Biochemist: An arginine on a strand of the Sphingomonas phage head closure protein faces our 85-residue minibinder.

The target is: MPLRPGDLRQRVTIQEVSETLNAGGGKTKAWNDVATVWAQVTPSSGGEAFAQGVARNTQFYKVLIRYRAGVTPRNRMVWNGQPLNIRTCSDPDGTREALQMMAESGSPEPA

The starting binder is: SLEEVARRLKADGFDVEDNGYGILYVRIVVGPNLIVEIKIVFRDGVFTVRVLLPDGSYDPARRLRSSDPDEVVEAVRRWARELLQ

In silico complex, binder last:
């Protein structure tokens, strides 16, 4: 499916986690920006099959961007100030034109 | 270099997205909800520059193949002016 320029109307920032050792030997985690890109962000009901009470504050999104290497579920996205935890990444037709992600809103968590 | 082309186009005020994989997309708003992109692919020392029309197809009238970053930047400037008229 061709990726039309006008279908990418949202801005998302892709982030990666970094860990550094502090002077006391512990670890400090930070989310660092990788890129801010144009995206299509669409609500999805694909993750709503939860036990009651677990899914109430969770929304899944399909996120579509131009293809880029190196994005995995260990990354996250920020959209309108809201963290989206990446659950899957795929190149939907294998042509390296697009990257499709399923992402979950809610509390931040490591991948 | 592709990074030089990106820097120059950004300094001109263009909205440039680098996909980290040898491609720049220069986004041009040509009307209400009407977006064209100039796609710059750099492979093996050669730039290939095409225009993505709003339906995602390539503009057959606008193509450049060049190893010269100056030629690429000038083509983007020219095509952007033409697309905005």
């Amino acid at each position: 499916m061709p990726l039309r320029p006008g279908d990418l109307r949202q801005r998302v920032t892709i982030q990666e986690v970094s860990e550094t050792l502090n002077a006391g030997g512990g670890k400090t985690k930070a989310w660092n920006d990788v890129a801010t890109v144009w995206a299509q962000v669409t609500p999805s009901s694909g993750g709503e099959a939860f036990a009651q009470g677990v899914a109430r504050n969770t929304q899944f999104y399909k996120v579509l961007i131009r293809y880029r290497a190196g994005v995995t579920p260990r990354n996250r996205m920020v959209w309108n100030g809201q963290p989206l935890n990446i659950r899957t990444c795929s190149d939907p037709d294998g042509t390296r034109e697009a990257l499709q992600m399923m992402a979950e809103s809610g509390s931040p968590e490591p991948a | 270099s592709l990074e030089e082309v990106a820097r120059r186009l950004k300094a001109d005020g263009f909205d440039v997205e680098d996909n980290g994989y040898g491609i720049l997309y220069v986004r041009i708003v040509v009307g209400p909800n009407l977006i064209v992109e100039i796609k710059i692919v750099f492979r093996d020392g050669v730039f290939t520059v095409r225009v993505l029309l709003p339906d995602g197809s390539y503009d057959p009238a606008r193509r450049l193949r060049s190893s010269d970053p100056d030629e690429v930047v000038e083509a983007v400037r020219r095509w952007a002016r033409e697309l905005l008229q």

Structural biologist: Every effect I describe rests on a model's assessment of a predicted interface, so structures and outcomes alike are computed rather than measured.

Biochemist: Each binder mutant is compared with the parent, the best design so far. What does glutamate 37 to glutamine do?

Structural biologist: The calculation disfavors it. Glu37, on the binder's third strand, rests against target Pro5 and forms a salt bridge with target Arg66. Glutamine is similar in size but neutral, and no reliable complex is predicted, suggesting that the charge matters in this parent.

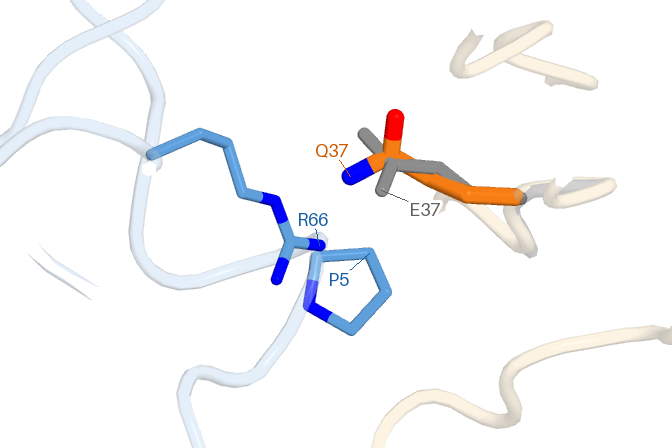
Glutamate 37 to glutamine on the parent's pose, with the old side chain gray, the new orange, and target Pro5 and Arg66 blue. Dashes in these pictures mark polar contacts in a single prediction; only those that persist from model to model count as bonds in the text.

Biochemist: And that mutation with isoleucine 35 to leucine?

Structural biologist: The pair is strongly disfavored. Binder Ile35 lies against target Pro5 and Gly6. The mutant's placement is uncertain, but leucine's different branching may compound the loss of the salt bridge.

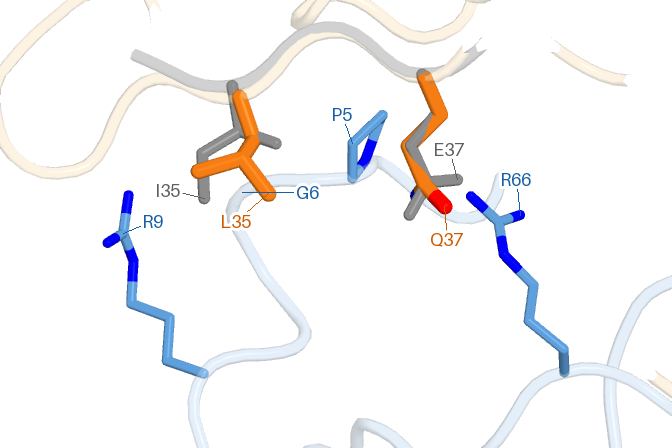
Isoleucine 35 to leucine and glutamate 37 to glutamine on the parent's pose, near target Pro5, Gly6 and Arg66.

Biochemist: Glutamate 17 to isoleucine with glutamate 37 to tryptophan?

Structural biologist: Heavily disfavored, with no dependable arrangement. On the binder's first strand, Glu17 touches target Val37 and hydrogen-bonds to the backbone of target Trp38. Isoleucine's side chain cannot make that bond, nor can tryptophan supply the salt bridge.

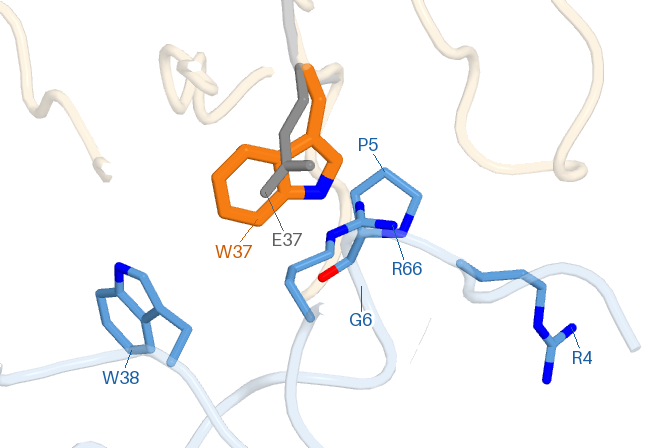
Glutamate 37 to tryptophan on the parent's pose, near target Pro5, Trp38 and Arg66.

Biochemist: What about aspartate 15 to valine, arginine 27 to phenylalanine and glutamate 37 to tryptophan?

Structural biologist: The calculation strongly disfavors them. Binder Asp15 hydrogen-bonds to target Trp38, while binder Arg27 leans on that ring and bonds to the target backbone at Pro5 and Leu8. Three charged residues turn hydrophobic together and docking becomes uncertain, so none can be singled out.

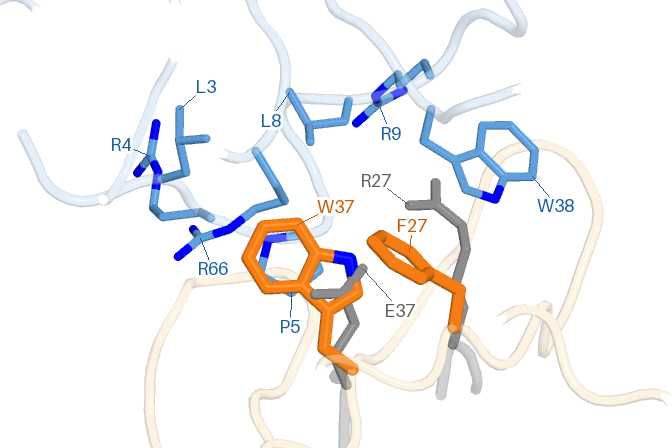
Arginine 27 to phenylalanine and glutamate 37 to tryptophan, near target Pro5, Trp38 and Arg66.

Biochemist: Isoleucine 35 to tryptophan with lysine 39 to alanine?

Structural biologist: Disfavored by a wide margin, without a trustworthy pose. Tryptophan may be too bulky beside target Pro5 and Gly6, though binder Lys39, which grazes target Glu97, also loses its charge.

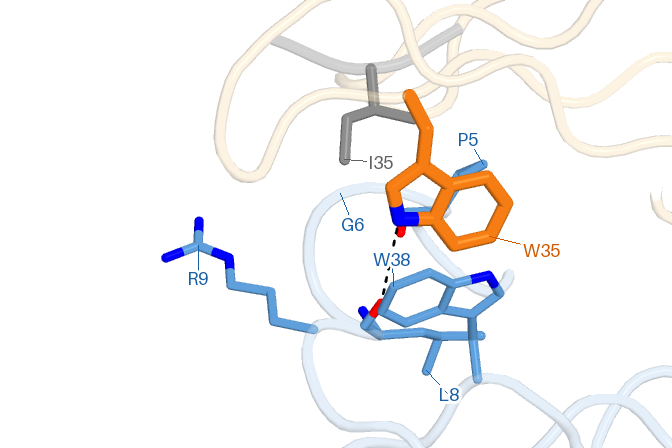
Isoleucine 35 to tryptophan, near target Pro5, Gly6 and Trp38.

Biochemist: Tyrosine 25 to glutamate, isoleucine 35 to glutamine and leucine 52 to histidine?

Structural biologist: This mutant is strongly disfavored and cannot be placed reliably. In the parent, Tyr25 lies against target Arg66, and binder Leu52 brushes target Pro5 and Arg66. Making these and binder Ile35 more polar plausibly removes useful packing surface.

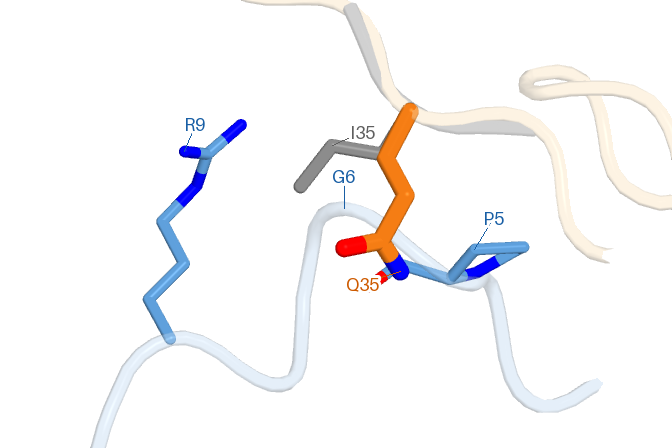
Isoleucine 35 to glutamine on the parent's pose, near target Pro5, Gly6 and Arg9.

Biochemist: How does glycine 56 to tryptophan fare?

Structural biologist: The calculation sharply disfavors it. This binder loop glycine only skims target Arg4 and Pro5. A large ring might crowd them or distort the loop, but there is no dependable complex to show which.

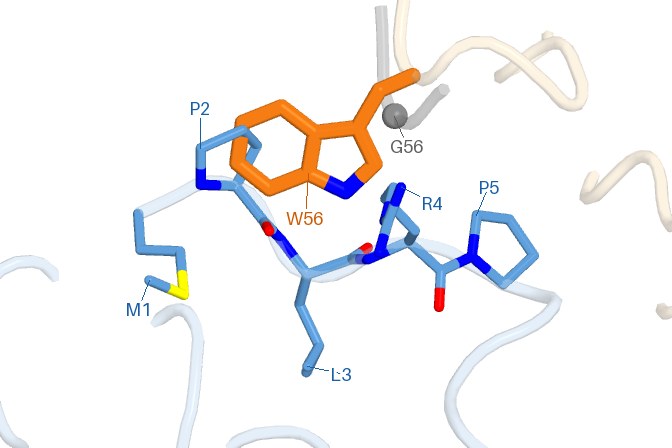
Glycine 56 to tryptophan on the parent's pose, near target Leu3, Arg4 and Pro5.

Biochemist: And glycine 31 to lysine?

Structural biologist: That is favored and becomes the parent. Neither residue at this second-strand position keeps contact with the target, but neighboring binder Pro32 gains a backbone hydrogen bond to target Arg9. The benefit may be indirect, since lysine restricts the backbone more than glycine does.

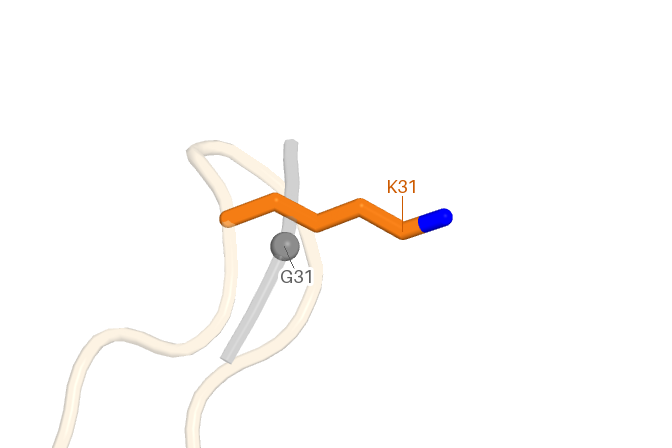
Glycine 31 to lysine, with no target residue close enough to draw.

Biochemist: Arginine 27 to isoleucine with glutamate 37 to arginine?

Structural biologist: Strongly disfavored, with the docking unresolved. Isoleucine cannot keep arginine's bonds to the target backbone, and the new arginine would put a positive charge beside target Arg66. Either could hurt.

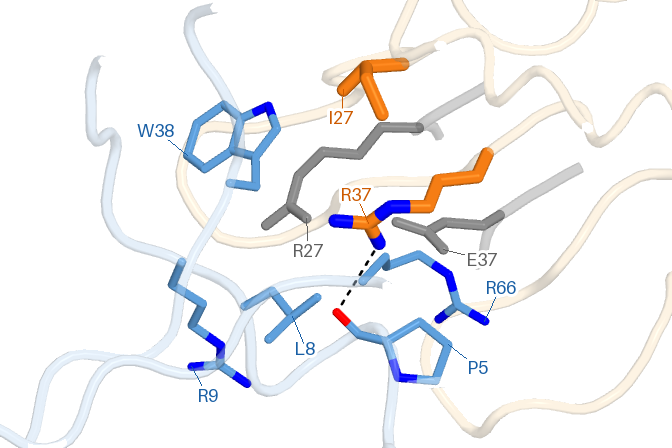
Arginine 27 to isoleucine and glutamate 37 to arginine, near target Pro5, Leu8 and Arg66.

Biochemist: What happens with tyrosine 25 to glycine?

Structural biologist: The calculation heavily disfavors it and finds no convincing complex. Glycine removes the ring that covers target Arg66 and may also loosen the binder's second strand.

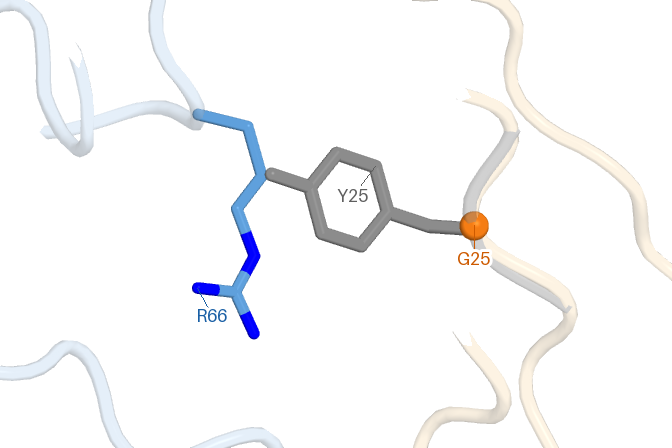
Tyrosine 25 to glycine on the parent's pose, beside target Arg66.

Biochemist: Tyrosine 25 to glutamate with proline 32 to aspartate?

Structural biologist: The combination is disfavored. Binder Glu25 still lies against target Arg66 and adds a salt bridge, while binder Tyr21 and Leu52 gain packing on target Ala69 and Pro5, respectively. However, binder position 32 loses its bond to target Arg9. Giving up the proline, the aromatic ring or both apparently outweighs the gains.

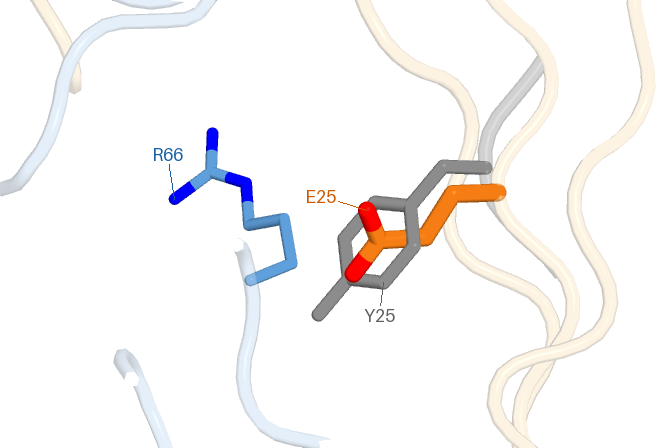
Tyrosine 25 to glutamate, beside target Arg66.

Biochemist: Asparagine 33 to tyrosine with glutamate 37 to valine?

Structural biologist: Greatly disfavored, with no reliable placement. Binder Asn33 hardly reaches target Arg9 in this parent, whereas valine removes a polar partner of target Arg66. I suspect the valine, but the effects are not separated.

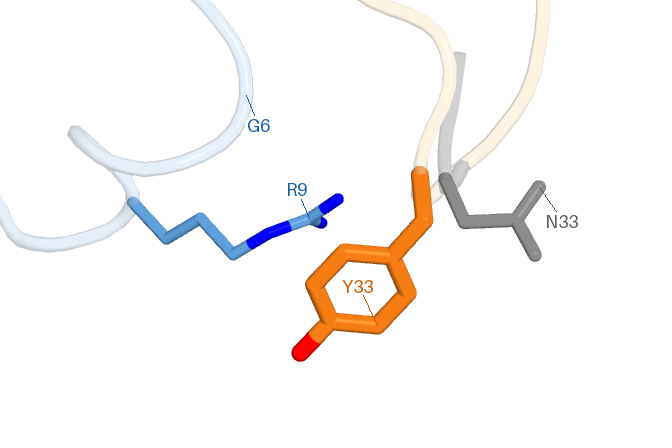
Asparagine 33 to tyrosine on the parent's pose, near target Gly6 and Arg9.

Biochemist: Isoleucine 23 to threonine with leucine 52 to lysine?

Structural biologist: The calculation favors this mutant, and both mutations carry forward. On the binder's fourth strand, Lys52 turns a glancing contact into packing on target Pro5, a hydrogen bond to the backbone of target Leu3 and a salt bridge with target Glu97. Binder Lys39 now pairs with Glu97 too, and binder Glu37 settles against target Arg66. Lysine's long stem and charged tip seem to suit this mixed surface, although binder position 23, without steady contact before or after, could contribute indirectly.

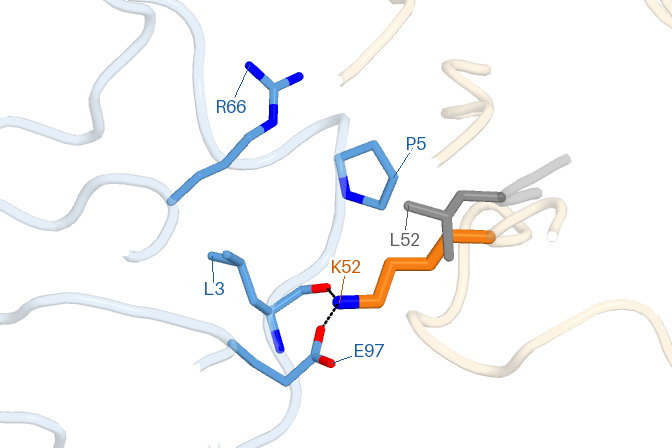
Leucine 52 to lysine, near target Leu3, Pro5, Arg66 and Glu97.

Biochemist: What does glutamate 37 to glutamine do in this parent?

Structural biologist: Here it is strongly disfavored. Without the charge that pairs with target Arg66, the complex again becomes uncertain.

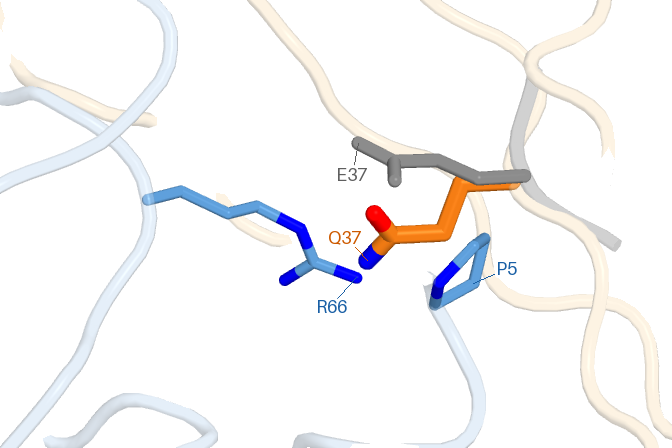
Glutamate 37 to glutamine on the parent's pose, beside target Pro5 and Arg66.

Biochemist: And arginine 27 to alanine, glutamate 37 to glutamine and leucine 84 to glutamine?

Structural biologist: Together they are favored, giving the new parent. Binder Gln37 hydrogen-bonds to target Arg66 and keeps the packing there and on target Pro5. In the previous parent, Arg27 contacts target Leu8 and Trp38 but sits near the like-charged Arg66. Alanine removes that repulsion, which may make the balancing charge of binder Glu37 unnecessary. That remains an inference, because Gln84, on the binder's second helix and without steady target contact, arrives too.

Elsewhere, binder Asp15 gains a salt bridge with target Arg11, and binder Asn19 and Tyr21 gain packing on target Tyr67. Hydrogen bonds to target Arg68 and Arg9 disappear, as does packing on target Gly6.

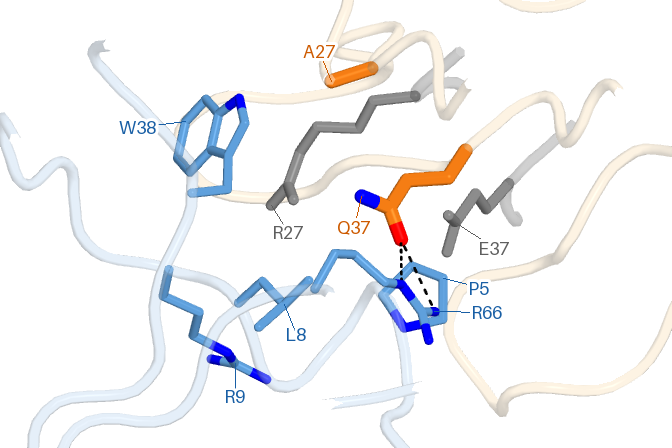
Arginine 27 to alanine and glutamate 37 to glutamine, near target Pro5, Trp38 and Arg66.

Biochemist: Valine 29 to glutamine, valine 36 to isoleucine and glutamine 37 to leucine?

Structural biologist: The calculation strongly disfavors the set. Binder Leu37 keeps the packing but cannot hydrogen-bond to target Arg66, a plausible cost. Binder position 29 also loses its light touch on target Trp38, while position 36 still skims target Pro5. Some contacts with target Tyr67, Arg96 and Glu97 go as well, although binder Lys52 regains a bond to target Leu3.

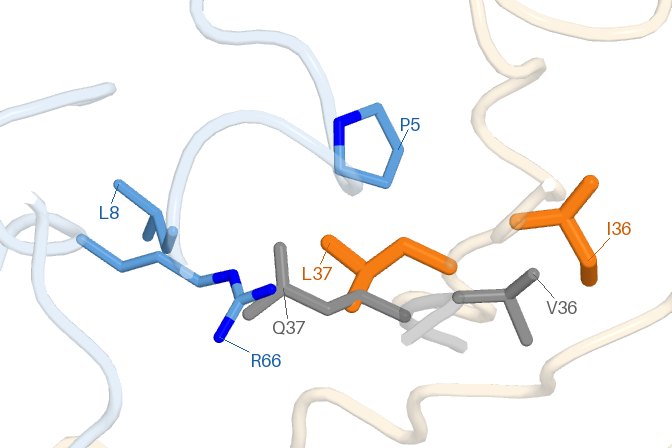
Valine 36 to isoleucine and glutamine 37 to leucine, near target Pro5, Leu8 and Arg66.

Biochemist: What about proline 54 to alanine?

Structural biologist: It is heavily disfavored. Either residue in this binder loop makes a backbone-to-backbone hydrogen bond with target Gly6, so the contacts offer no explanation. Proline may hold the loop in shape.

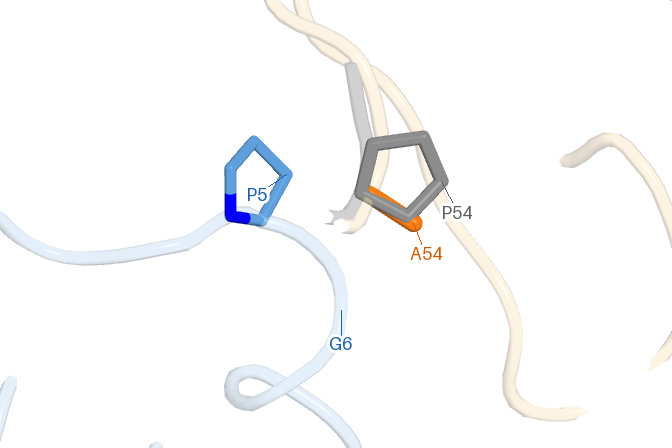
Proline 54 to alanine, near target Pro5 and Gly6.

Biochemist: Which design comes out best overall?

Structural biologist: The one carrying Thr23, Ala27, Lys31, Gln37, Lys52 and Gln84. The calculation greatly favors it over the start and predicts its interface with confidence.

Its sequence is: SLEEVARRLKADGFDVEDNGYGTLYVAIVVKPNLIVQIKIVFRDGVFTVRVKLPDGSYDPARRLRSSDPDEVVEAVRRWARELQQ

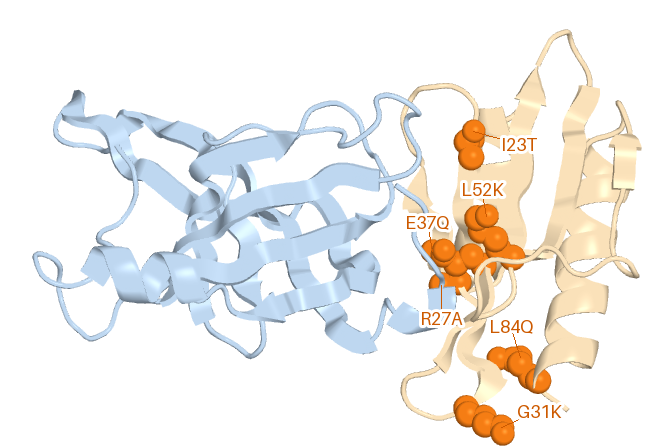
The final complex, with the target pale blue, the binder pale orange and side chains that differ from the start as orange spheres.

Biochemist: So what does this target want from a binder?

Structural biologist: The predictions favor surrounding target Pro5 and Arg66 with close packing and a polar partner. On the binder, that means an aromatic ring at 25, isoleucine at 35 and a hydrogen-bond acceptor at 37: glutamate while Arg27 is present, or glutamine in the combination that includes Ala27. Lysines at 39 and 52 fit too, the first pairing with target Glu97 and the second lying across Pro5 and Arg66, despite the nearby like charge.

Around that center, the best model keeps binder Asp15 and Glu17 against target Arg11, Val37 and Trp38, and binder Asn19 and Tyr21 against target Tyr67 and Ala69. The predictions also prefer lysine to glycine at binder position 31, and retaining Pro54 and Gly56. They disfavor the mutants with hydrophobic or positive residues at 37, replacements at 35 or no ring at 25, though most of those carry other mutations too. Any charge near target Arg66 is best judged together with its neighbors.